The target is a DUF4864 domain-containing protein from Alphaproteobacteria, and the sequence shown may be one domain of it. Its binding site combines helix residues Arg73, Phe74, Tyr79, Met83, Arg86, Gly87 and Tyr88 with strand residues Phe105, Thr108, Phe128 and Ala140 to Phe145, plus loop residues Gly106 and Asp107. It is therefore a mixed surface: greasy and aromatic patches, two arginines, and polar groups along the strands.

Target sequence: MSVFCNPSYTTKNIQLWFVALAWISGCFITFDLSASDSEQGKVRAVIEAQIDAMAMDDWPKAYSYAAPSIRKRFGSPQYFRTMVLRGYKIVYRPRIVSFEGKKDFGDTPGYVFHMVGLDGKAARVAYFMVNDRDEGWRIAGVQLFAIKGKII

The binder is an 80-residue helical minibinder. Its helix 1 and helix 3 carry most of the interface, with a loop before helix 3 adding more.

Starting binder: DVEDLSEEEKIRKIVELLKEILETQTEMYEIIEEAKTNPKLKRKYKRLFKRLEKLYKEIEKYPGYGGFGQFHYENLKKYL

Structure prediction before any mutation:
Amino acid sequence: MSVFCNPSYTTKNIQLWFVALAWISGCFITFDLSASDSEQGKVRAVIEAQIDAMAMDDWPKAYSYAAPSIRKRFGSPQYFRTMVLRGYKIVYRPRIVSFEGKKDFGDTPGYVFHMVGLDGKAARVAYFMVNDRDEGWRIAGVQLFAIKGKII
Amino acid sequence: DVEDLSEEEKIRKIVELLKEILETQTEMYEIIEEAKTNPKLKRKYKRLFKRLEKLYKEIEKYPGYGGFGQFHYENLKKYL
């Protein structure tokens, strides 16, 4: 096990460089999980960026986070806006957005968020993602799960 | 005929169909794992998919209805 820390990476507050004793017990599994966690982080960033764009009423930007095939079906940011506000309103300026985790819906992973809308109603919202060859992670599907007065 | 509807009538009809689609898909997703091993739930899943298929045929009569639902149709079809 060799530690080639990049010295330029460890600045002032890590000059203590406890190049750490703990890493001896460290397991190489960690950096594999970090790569997987990094991909989940990218996915979450896309989802949260779309929510933020909608909250700012930047509908062209919000639309750009949908997968290319989905944009083709919507046809325009304006029509996308209409469908979001009429059919998926909980994602428009939610009071609470809390990531709950990745869950399998059949064999298809979904990224699940607990959301509370402006009207105070709660739902779980599952995002289904594709990693587009040209654009990176993009939103391929969104499903709302009504909550029978359960989540507070 | 869809071509004879006003723009607002088209949007209203699309939104009504979309809400039924989302409700049907919610029911299917809620049982999808159990339906793999429970015959009663598998039959319910198949009935829900037939309803979903009818709803998609109806909504696709409206040009530009929007896209997230189509991903779900294809995804849910895999588990019939």
């Amino acid at each position: 096990m060799s530690v080639f820390c990049n010295p330029s990476y460890t600045t002032k507050n890590i000059q203590l460089w406890f190049v750490a004793l703990a890493w001896i017990s460290g397991c190489f599994i960690t950096f594999d999980l970090s790569a997987s966690d990094s991909e989940q982080g990218k996915v979450r960033a896309v989802i949260e960026a779309q929510i933020d764009a909608m909250a700012m009423d930047d509908w062209p930007k919000a639309y750009s986070y949908a997968a290319p095939s989905i944009r083709k079906r919507f046809g325009s940011p304006q029509y996308f806006r209409t469908m979001v506000l009429r059919g998926y309103k909980i994602v428009y300026r939610p009071r609470i957005v809390s990531f709950e985790g990745k869950k399998d819906f059949g064999d298809t992973p979904g990224y699940v968020f607990h959301m509370v809308g402006l009207d105070g109603k709660a739902a779980r919202v599952a995002y289904f993602m594709v990693n587009d060859r040209d654009e990176g992670w993009r939103i391929a599907g969104v499903q709302l799960f009504a909550i029978k007065g359960k989540i507070i | 005929d869809v071509e004879d509807l006003s723009e607002e009538e088209k949007i209203r009809k699309i939104v009504e169909l979309l809400k039924e689609i989302l409700e049907t898909q919610t029911e299917m997703y809620e049982i999808i794992e159990e339906a793999k091993t429970n015959p009663k739930l598998k039959r319910k899943y198949k009935r829900l998919f037939k309803r979903l298929e009818k709803l998609y045929k109806e909504i696709e009569k409206y040009p530009g209805y929007g896209g997230f639902g189509q991903f779900h149709y294809e995804n849910l079809k895999k588990y019939l």

Every structure and every verdict on binding here is computed, not measured.

Problem: Binder His72 and Asn75 sit on helix 3, facing the target's strands. His72 packs on Phe128, Val142 and Gln143 and bonds to the backbone of Val142; Asn75 hydrogen-bonds to Thr108. What does His72Leu + Asn75Ser do?

Solution: The predicted effect is strongly negative, so the starting design remains the running best. Leu72 still packs on the target's Phe128 and Gln143 but loses the hydrogen bond to Val142, while Ser75 only grazes Phe105 and Thr108. A likely reason is that leucine cannot replace histidine's polar contact and serine is too short to replace asparagine's. The pair does not show which loss matters more.

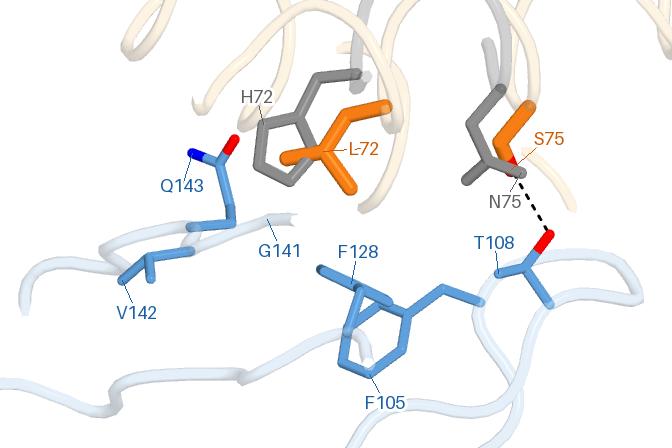
Close-up of His72Leu + Asn75Ser, with the old side chains gray, the new ones orange, and target residues including Phe128, Val142 and Thr108 blue. In every panel, a dashed line is a polar contact in that particular model; the text goes by what most predictions agree on, which may be fewer bonds.

Problem: On helix 1, binder Tyr29 packs on the target's Phe105, Gln143 and Phe145, and Ile32 packs on Gly106. In the loop, Gly66 lies near Arg73. How does the triple variant Tyr29Trp + Ile32Leu + Gly66Lys fare?

Solution: It is expected to be a much weaker binder, and none of its mutations is kept. Trp29 actually gains packing on target Thr108 and Phe128, but Leu32 makes only slight contact with Gly106, and binder Phe68 loses its packing on Ile70, Ile139 and Ala140. More aromatic surface evidently does not rescue the combination, and the contacts cannot assign the blame to one mutation.

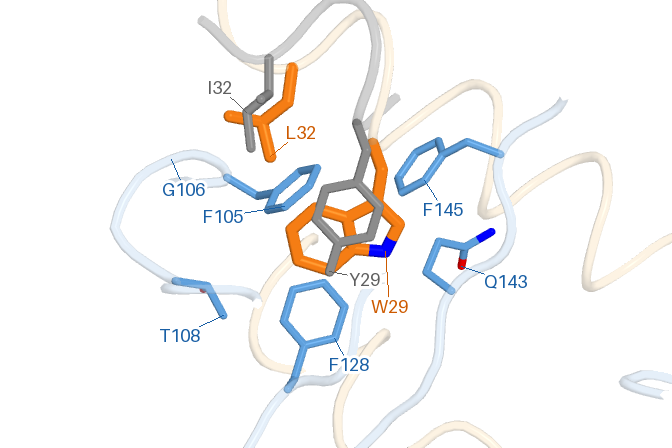
Close-up of Tyr29Trp + Ile32Leu, with target residues including Phe105, Gly106, Phe128 and Phe145.

Problem: Binder Asn75 can also be changed alone. What happens with Asn75Tyr, which puts an aromatic ring where a small amide bonds to target Thr108?

Solution: Predicted affinity is far lower, and asparagine stays. The model no longer places the binder with confidence, so the new contacts cannot be read. The ring may simply be too bulky for this spot, though that is an inference from size alone.

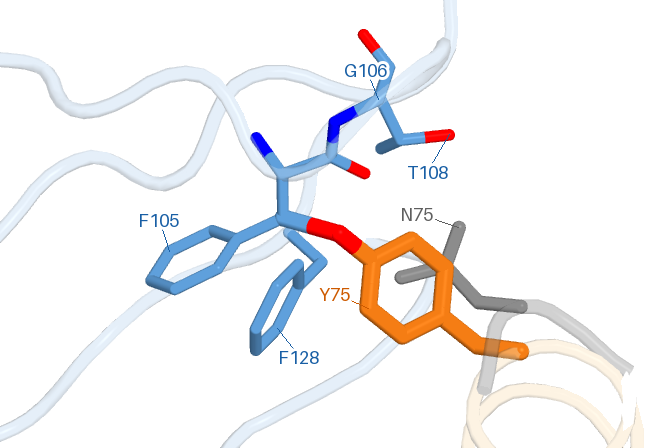
Close-up of Asn75Tyr, with target residues Phe105, Gly106, Thr108 and Phe128.

Problem: Gly66 has no side chain and lightly touches the target's Arg73, Phe74 and Tyr79. What does Gly66Lys do by itself?

Solution: The variant ranks lower than the running best, so glycine is retained. Lys66 still makes only faint contact with Arg73, and Phe68 nearby loses packing on target Ile70, Ile139 and Ala140, despite some new contacts from binder Leu18 and Pro63. Placing one positive charge near another is a possible cost.

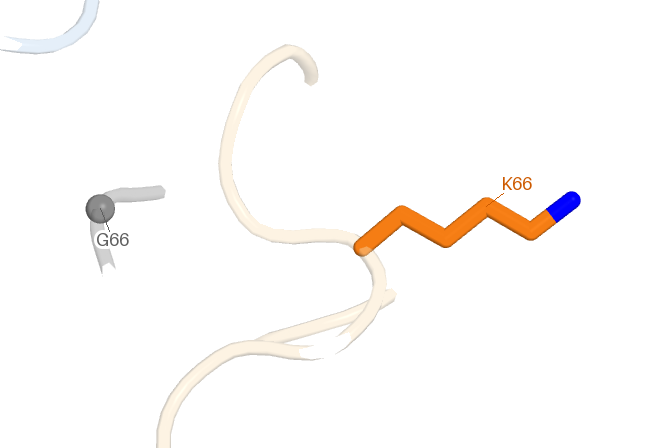
Close-up of Gly66Lys, with the old binder laid onto the new pose and no target residue close enough to be drawn.

Problem: Binder Leu22, on helix 1, packs on target Tyr88, while its backbone bonds to Gln143. What if the side chain becomes polar, as in Leu22Asn?

Solution: The mutation is predicted to be advantageous and becomes part of the running best. The packing on Tyr88 goes, but the backbone bond stays, and the Asn22 side chain adds hydrogen bonds to target Gln143 and to the backbone of Leu144. A polar amide probably suits this polar stretch of strand better than a greasy side chain does.

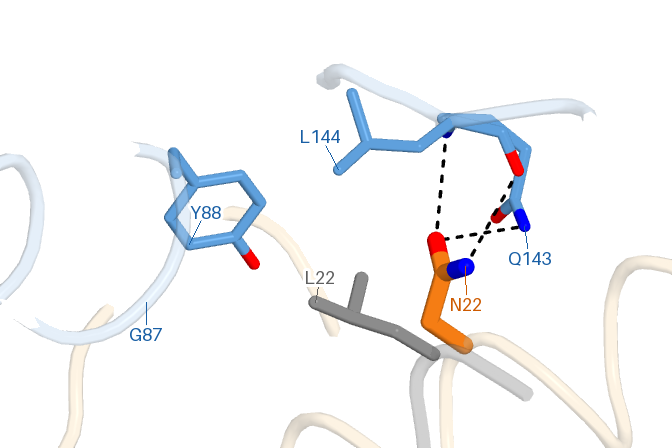
Close-up of Leu22Asn, with target residues Gly87, Tyr88, Gln143 and Leu144.

Problem: Near the start of helix 1, binder Ile11 packs on the target's Thr82, Met83 and Arg86. Further along, Ile32 packs on Gly106. How does Ile11Asp + Ile32Met compare?

Solution: It ranks higher, and both mutations join Leu22Asn in the running best. Asp11 forms a salt bridge with target Arg86, and binder Ile14 and Leu18 now pack on that arginine too. Met32 only brushes Phe105 and Gly106. Opposite charges at position 11 offer a plausible reason, but the two mutations are not separated.

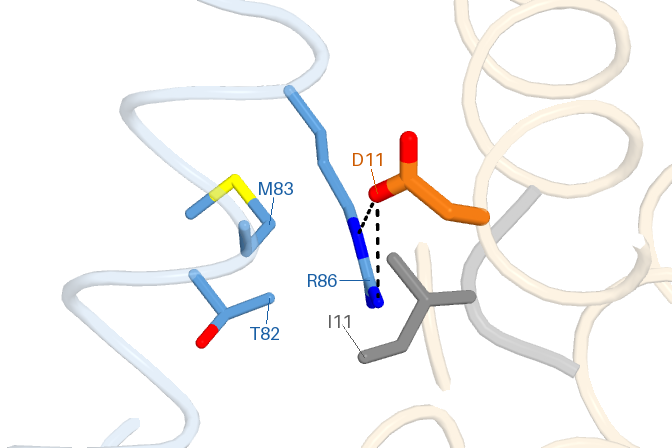
Close-up of Ile11Asp, with target residues Thr82, Met83 and Arg86.

Problem: What if greasy side chains return at both positions and the loop's aromatic is trimmed as well: Asp11Leu + Met32Leu + Phe68Leu?

Solution: This variant is predicted to bind less well, so Asp11, Met32 and Phe68 all stay. Leu11 packs on target Thr82 and Arg86 but has no salt bridge, and the packing of Ile14 and Leu18 on Arg86 disappears. Leu32 regains Gly106, and Leu68 keeps Phe74 and Met83. Losing the charge pair may contribute, but three mutations changed together.

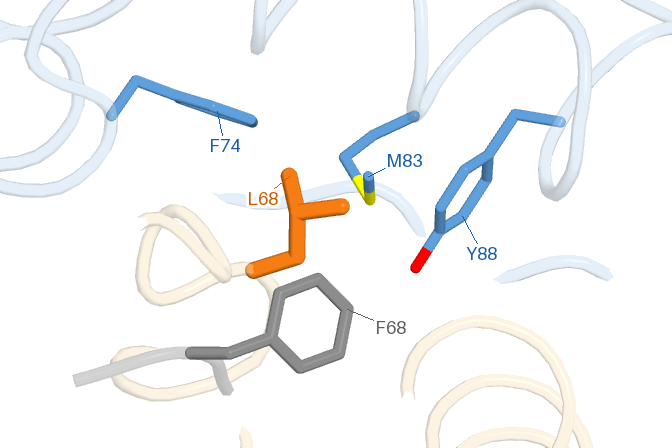
Close-up of Phe68Leu, with target residues Phe74, Met83 and Tyr88.

Problem: Now take Gly64Lys + His72Phe + Asn75Arg, which adds two positive charges and an aromatic ring around helix 3 and the loop before it. Is bigger better here?

Solution: No: the combination is predicted to be highly damaging, and the running best is unchanged. Lys64 packs on target Tyr79, Phe72 packs on Phe105, Phe128, Gln143 and Phe145, and Arg75 keeps its hydrogen bond to Thr108. Yet the whole binder shifts, and the side-chain bond from position 72 to the backbone of Val142 is gone. Phenylalanine cannot make that bond, which may matter, but no single mutation can be blamed.

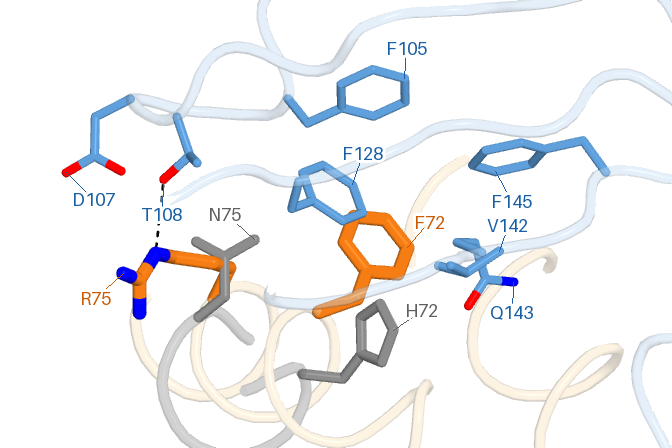
Close-up of His72Phe + Asn75Arg, with target residues including Thr108, Phe128, Val142 and Phe145.

Problem: Binder Glu30, on helix 1, makes slight contact with target Phe145. Does the large aromatic of Glu30Trp pay off?

Solution: Predicted affinity is essentially unchanged, and Glu30 is kept. Trp30 packs on Phe145, as two aromatic side chains readily can, and binder Phe71 gains contact with Thr108. Why this extra packing brings no predicted gain is not clear from the contacts.

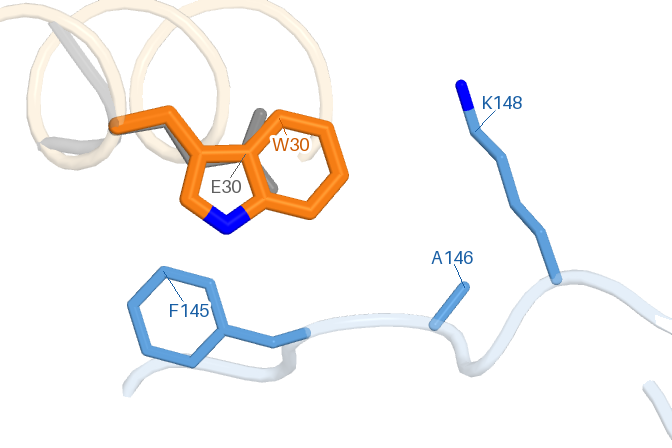
Close-up of Glu30Trp, with target residues Phe145, Ala146 and Lys148.

Problem: Asp11 pairs with target Arg86. Would the longer acid in Asp11Glu do any better?

Solution: It is predicted to be tolerated, with no real change in rank, and Asp11 remains. Glu11 keeps the salt bridge and also packs on Arg86. Both acids carry the same negative charge, which probably explains why they are interchangeable here.

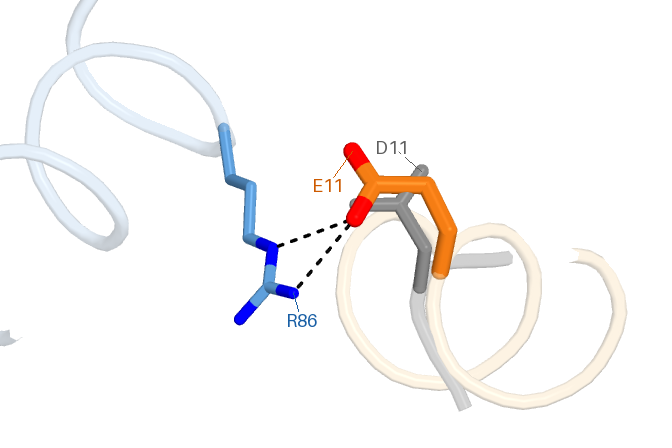
Close-up of Asp11Glu, with target residue Arg86.

Problem: Binder Ile14 and Val15 pack on target Arg86, and Asn22 bonds to Gln143 and Leu144. What follows from Ile14Thr + Val15Thr + Asn22Gln?

Solution: The predicted effect is negative, and all three original residues stay. Thr14 swaps packing for a hydrogen bond to Arg86, while Thr15 hardly reaches it. Gln22 packs on target Tyr88 and Leu144, but its side chain bonds to the backbone of Gly87 instead of to Gln143 and Leu144. Less greasy cover over Arg86 may be part of the cost, though the effects cannot be divided.

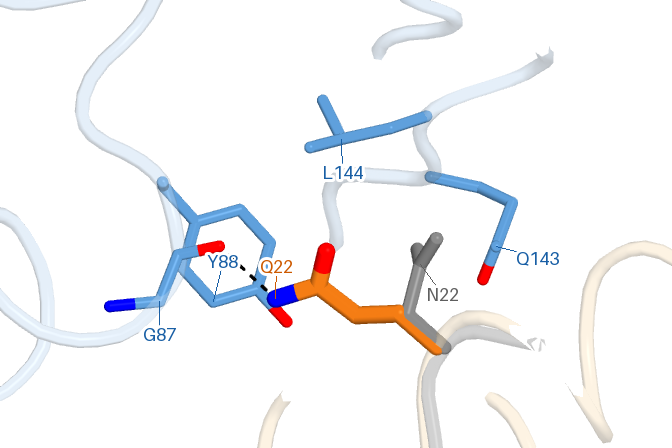
Close-up of Asn22Gln, with target residues Gly87, Tyr88, Gln143 and Leu144.

Problem: Val15Thr can also be paired with Gly66Lys. How does that double variant rank?

Solution: It ranks level with the running best, which keeps Val15 and Gly66. Thr15 loses most of valine's contact with target Arg86, and Lys66 stays at the edge of Arg73. Both positions touch the target lightly after the change, so the pair may matter little in this background; small opposing effects cannot be excluded.

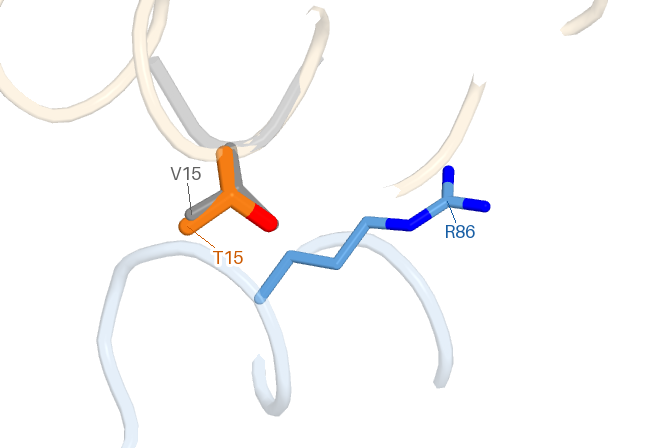
Close-up of Val15Thr, with target residue Arg86.

Problem: Binder Thr26 hydrogen-bonds to target Gln143 and to the backbone of Leu144, and packs on Phe145. What does Thr26Leu do?

Solution: It is expected to be a weaker binder, so threonine stays for now. Leu26 still packs on Phe145 but makes neither hydrogen bond. Leucine's added bulk may also fit poorly, and the contacts do not settle which factor counts.

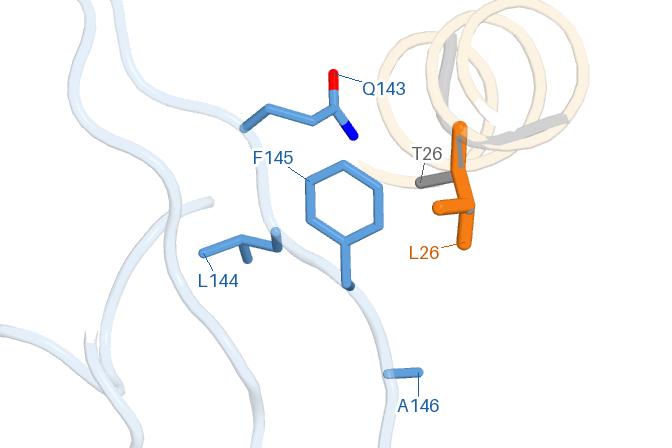
Close-up of Thr26Leu, with target residues Gln143, Leu144, Phe145 and Ala146.

Problem: What if helix 1 becomes more polar at one position and positively charged at another, through Ile14Asn + Asn22Lys?

Solution: Predicted affinity drops sharply, and neither mutation is adopted. Asn14 has no lasting contact with the target, whereas Ile14 packed on Arg86. Lys22 keeps its backbone bond to Gln143, but its side chain turns to Gly87 and Tyr88, giving up its bonds to Gln143 and Leu144. The lost packing and the lost bonds are both plausible causes, and they are not separated.

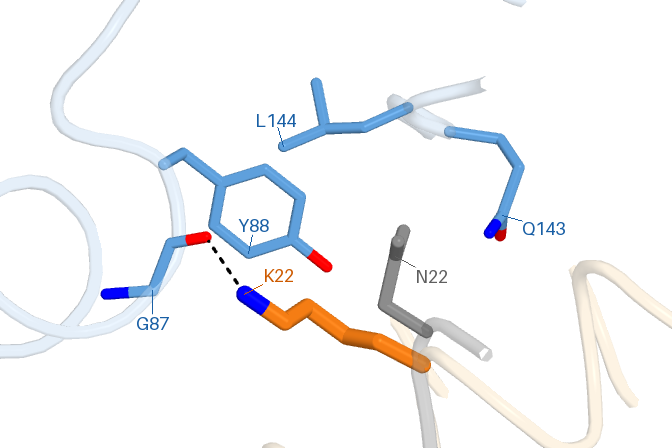
Close-up of Asn22Lys, with target residues Gly87, Tyr88, Gln143 and Leu144.

Problem: Consider Asp11Leu + Glu30Asp, which removes one acid from helix 1 and shortens another. Does the interface hold?

Solution: The variant ranks far lower, and Asp11 and Glu30 stay. Leu11 packs on target Thr82 but has no salt bridge with Arg86, and binder Ile14, Leu18 and Tyr65 lose contacts with that arginine as well. Asp30, like Glu30, scarcely meets Phe145. The loss of negative charge beside Arg86 is a reasonable suspect, though not an isolated one.

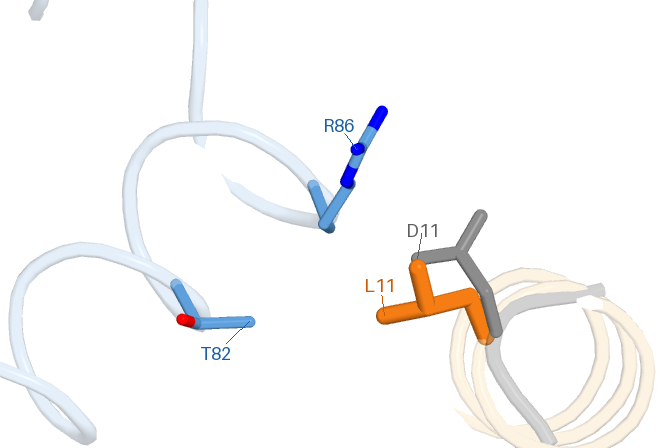
Close-up of Asp11Leu, with target residues Thr82 and Arg86.

Problem: On helix 3, binder Phe71 packs on target Phe128 and Ala140, and Asn75 bonds to Thr108. What does Phe71Tyr + Asn75Lys change?

Solution: Almost nothing in predicted strength, so the running best keeps Phe71 and Asn75. Tyr71 retains both contacts and adds Gly141. Lys75 keeps the bond to Thr108, bonds to the backbone of Phe105, and packs on Phe105 and Phe128. Preserving the aromatic ring and the Thr108 bond may be why the pair is tolerated.

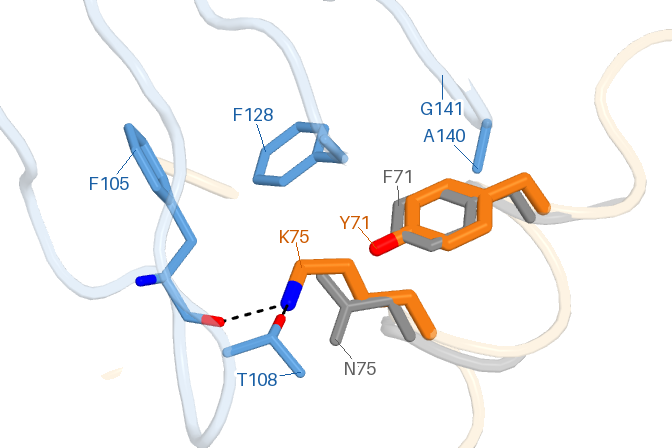
Close-up of Phe71Tyr + Asn75Lys, with target residues Phe105, Thr108, Phe128, Ala140 and Gly141.

Problem: Asp11Arg reverses the charge facing target Arg86. Does the binder suffer?

Solution: Surprisingly, it is predicted to perform about as well, and Asp11 is simply retained. Arg11 loses the salt bridge but packs on Arg86, while binder Tyr65 loses its hydrogen bond there. The contacts do not fully explain this tolerance; it suggests that the salt bridge is not indispensable.

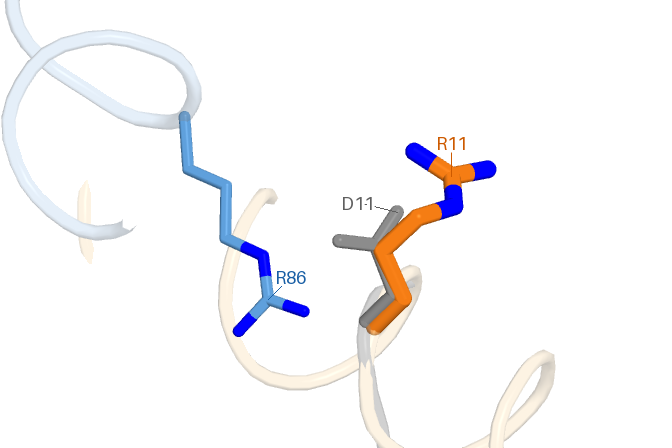
Close-up of Asp11Arg, with target residue Arg86.

Problem: Finally, consider Glu16Arg + Thr26Ala + Asn75Gln. Binder Glu16 has no steady contact with the target, Thr26 has two side-chain hydrogen bonds, and Asn75 bonds to Thr108. How does the trio fare?

Solution: It is expected to be a stronger binder, and all three mutations enter the running best. Arg16 still has no steady target contact. Ala26 gives up both hydrogen bonds but keeps packing on target Phe145, where binder Glu30 now packs too. Gln75 preserves the bond to and packing on Thr108. The small Ala26 may let the helix sit comfortably, but the gain belongs to the trio.

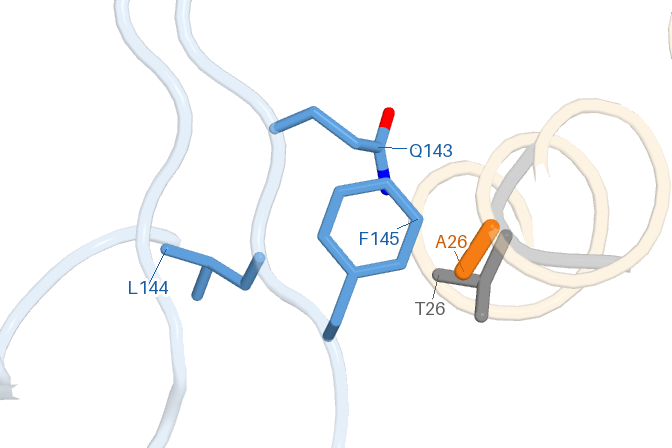
Close-up of Thr26Ala, with target residues Gln143, Leu144 and Phe145.

This last variant is the overall best, predicted to be far better than the start. It carries Ile11Asp, Glu16Arg, Leu22Asn, Thr26Ala, Ile32Met and Asn75Gln.

Final binder: DVEDLSEEEKDRKIVRLLKEINETQAEMYEIMEEAKTNPKLKRKYKRLFKRLEKLYKEIEKYPGYGGFGQFHYEQLKKYL

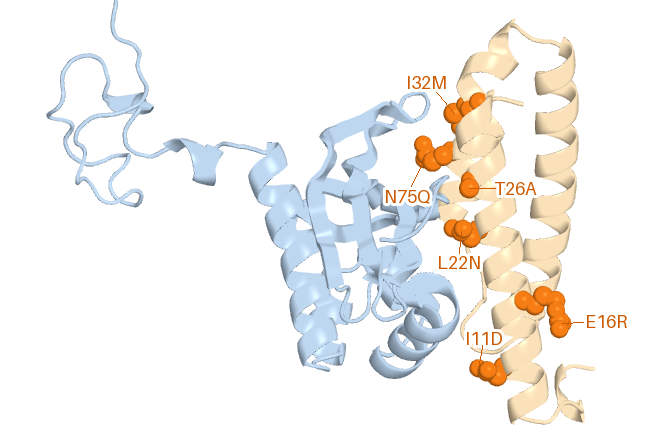
The whole final complex, with the target pale blue, the binder pale orange, and the side chains that differ from the start shown as orange spheres.

What does this target want from a binder? On helix 1, the predictions favor asparagine at position 22, the clearest single gain, where its side chain reaches target Gln143 and Leu144; glutamine and lysine appear only in weaker combinations. Position 11, beside Arg86, accepts aspartate, glutamate or even arginine, whereas leucine there appears only in combinations that lose. Greasy Ile14 seems worth keeping over Arg86, since both polar replacements come in weaker variants, while Val15 looks more flexible. Position 26 favors a small residue: leucine alone is worse, and alanine sits within a winning trio.

On helix 3, position 75 favors a side chain that keeps hold of Thr108 without an aromatic ring. Glutamine belongs to the best design and lysine is tolerated in a pair, but tyrosine alone is very damaging, and arginine's bond to Thr108 does not save its combination. His72, which bonds to the backbone of Val142, is best left alone, as both greasy replacements occur in much weaker variants. An aromatic at position 71 suits the patch around Phe128 and Ala140.

The broad lesson is to match polar groups with polar partners, keep greasy packing where it already works, and distrust bulk for its own sake: several larger side chains gain contacts without any predicted gain in binding.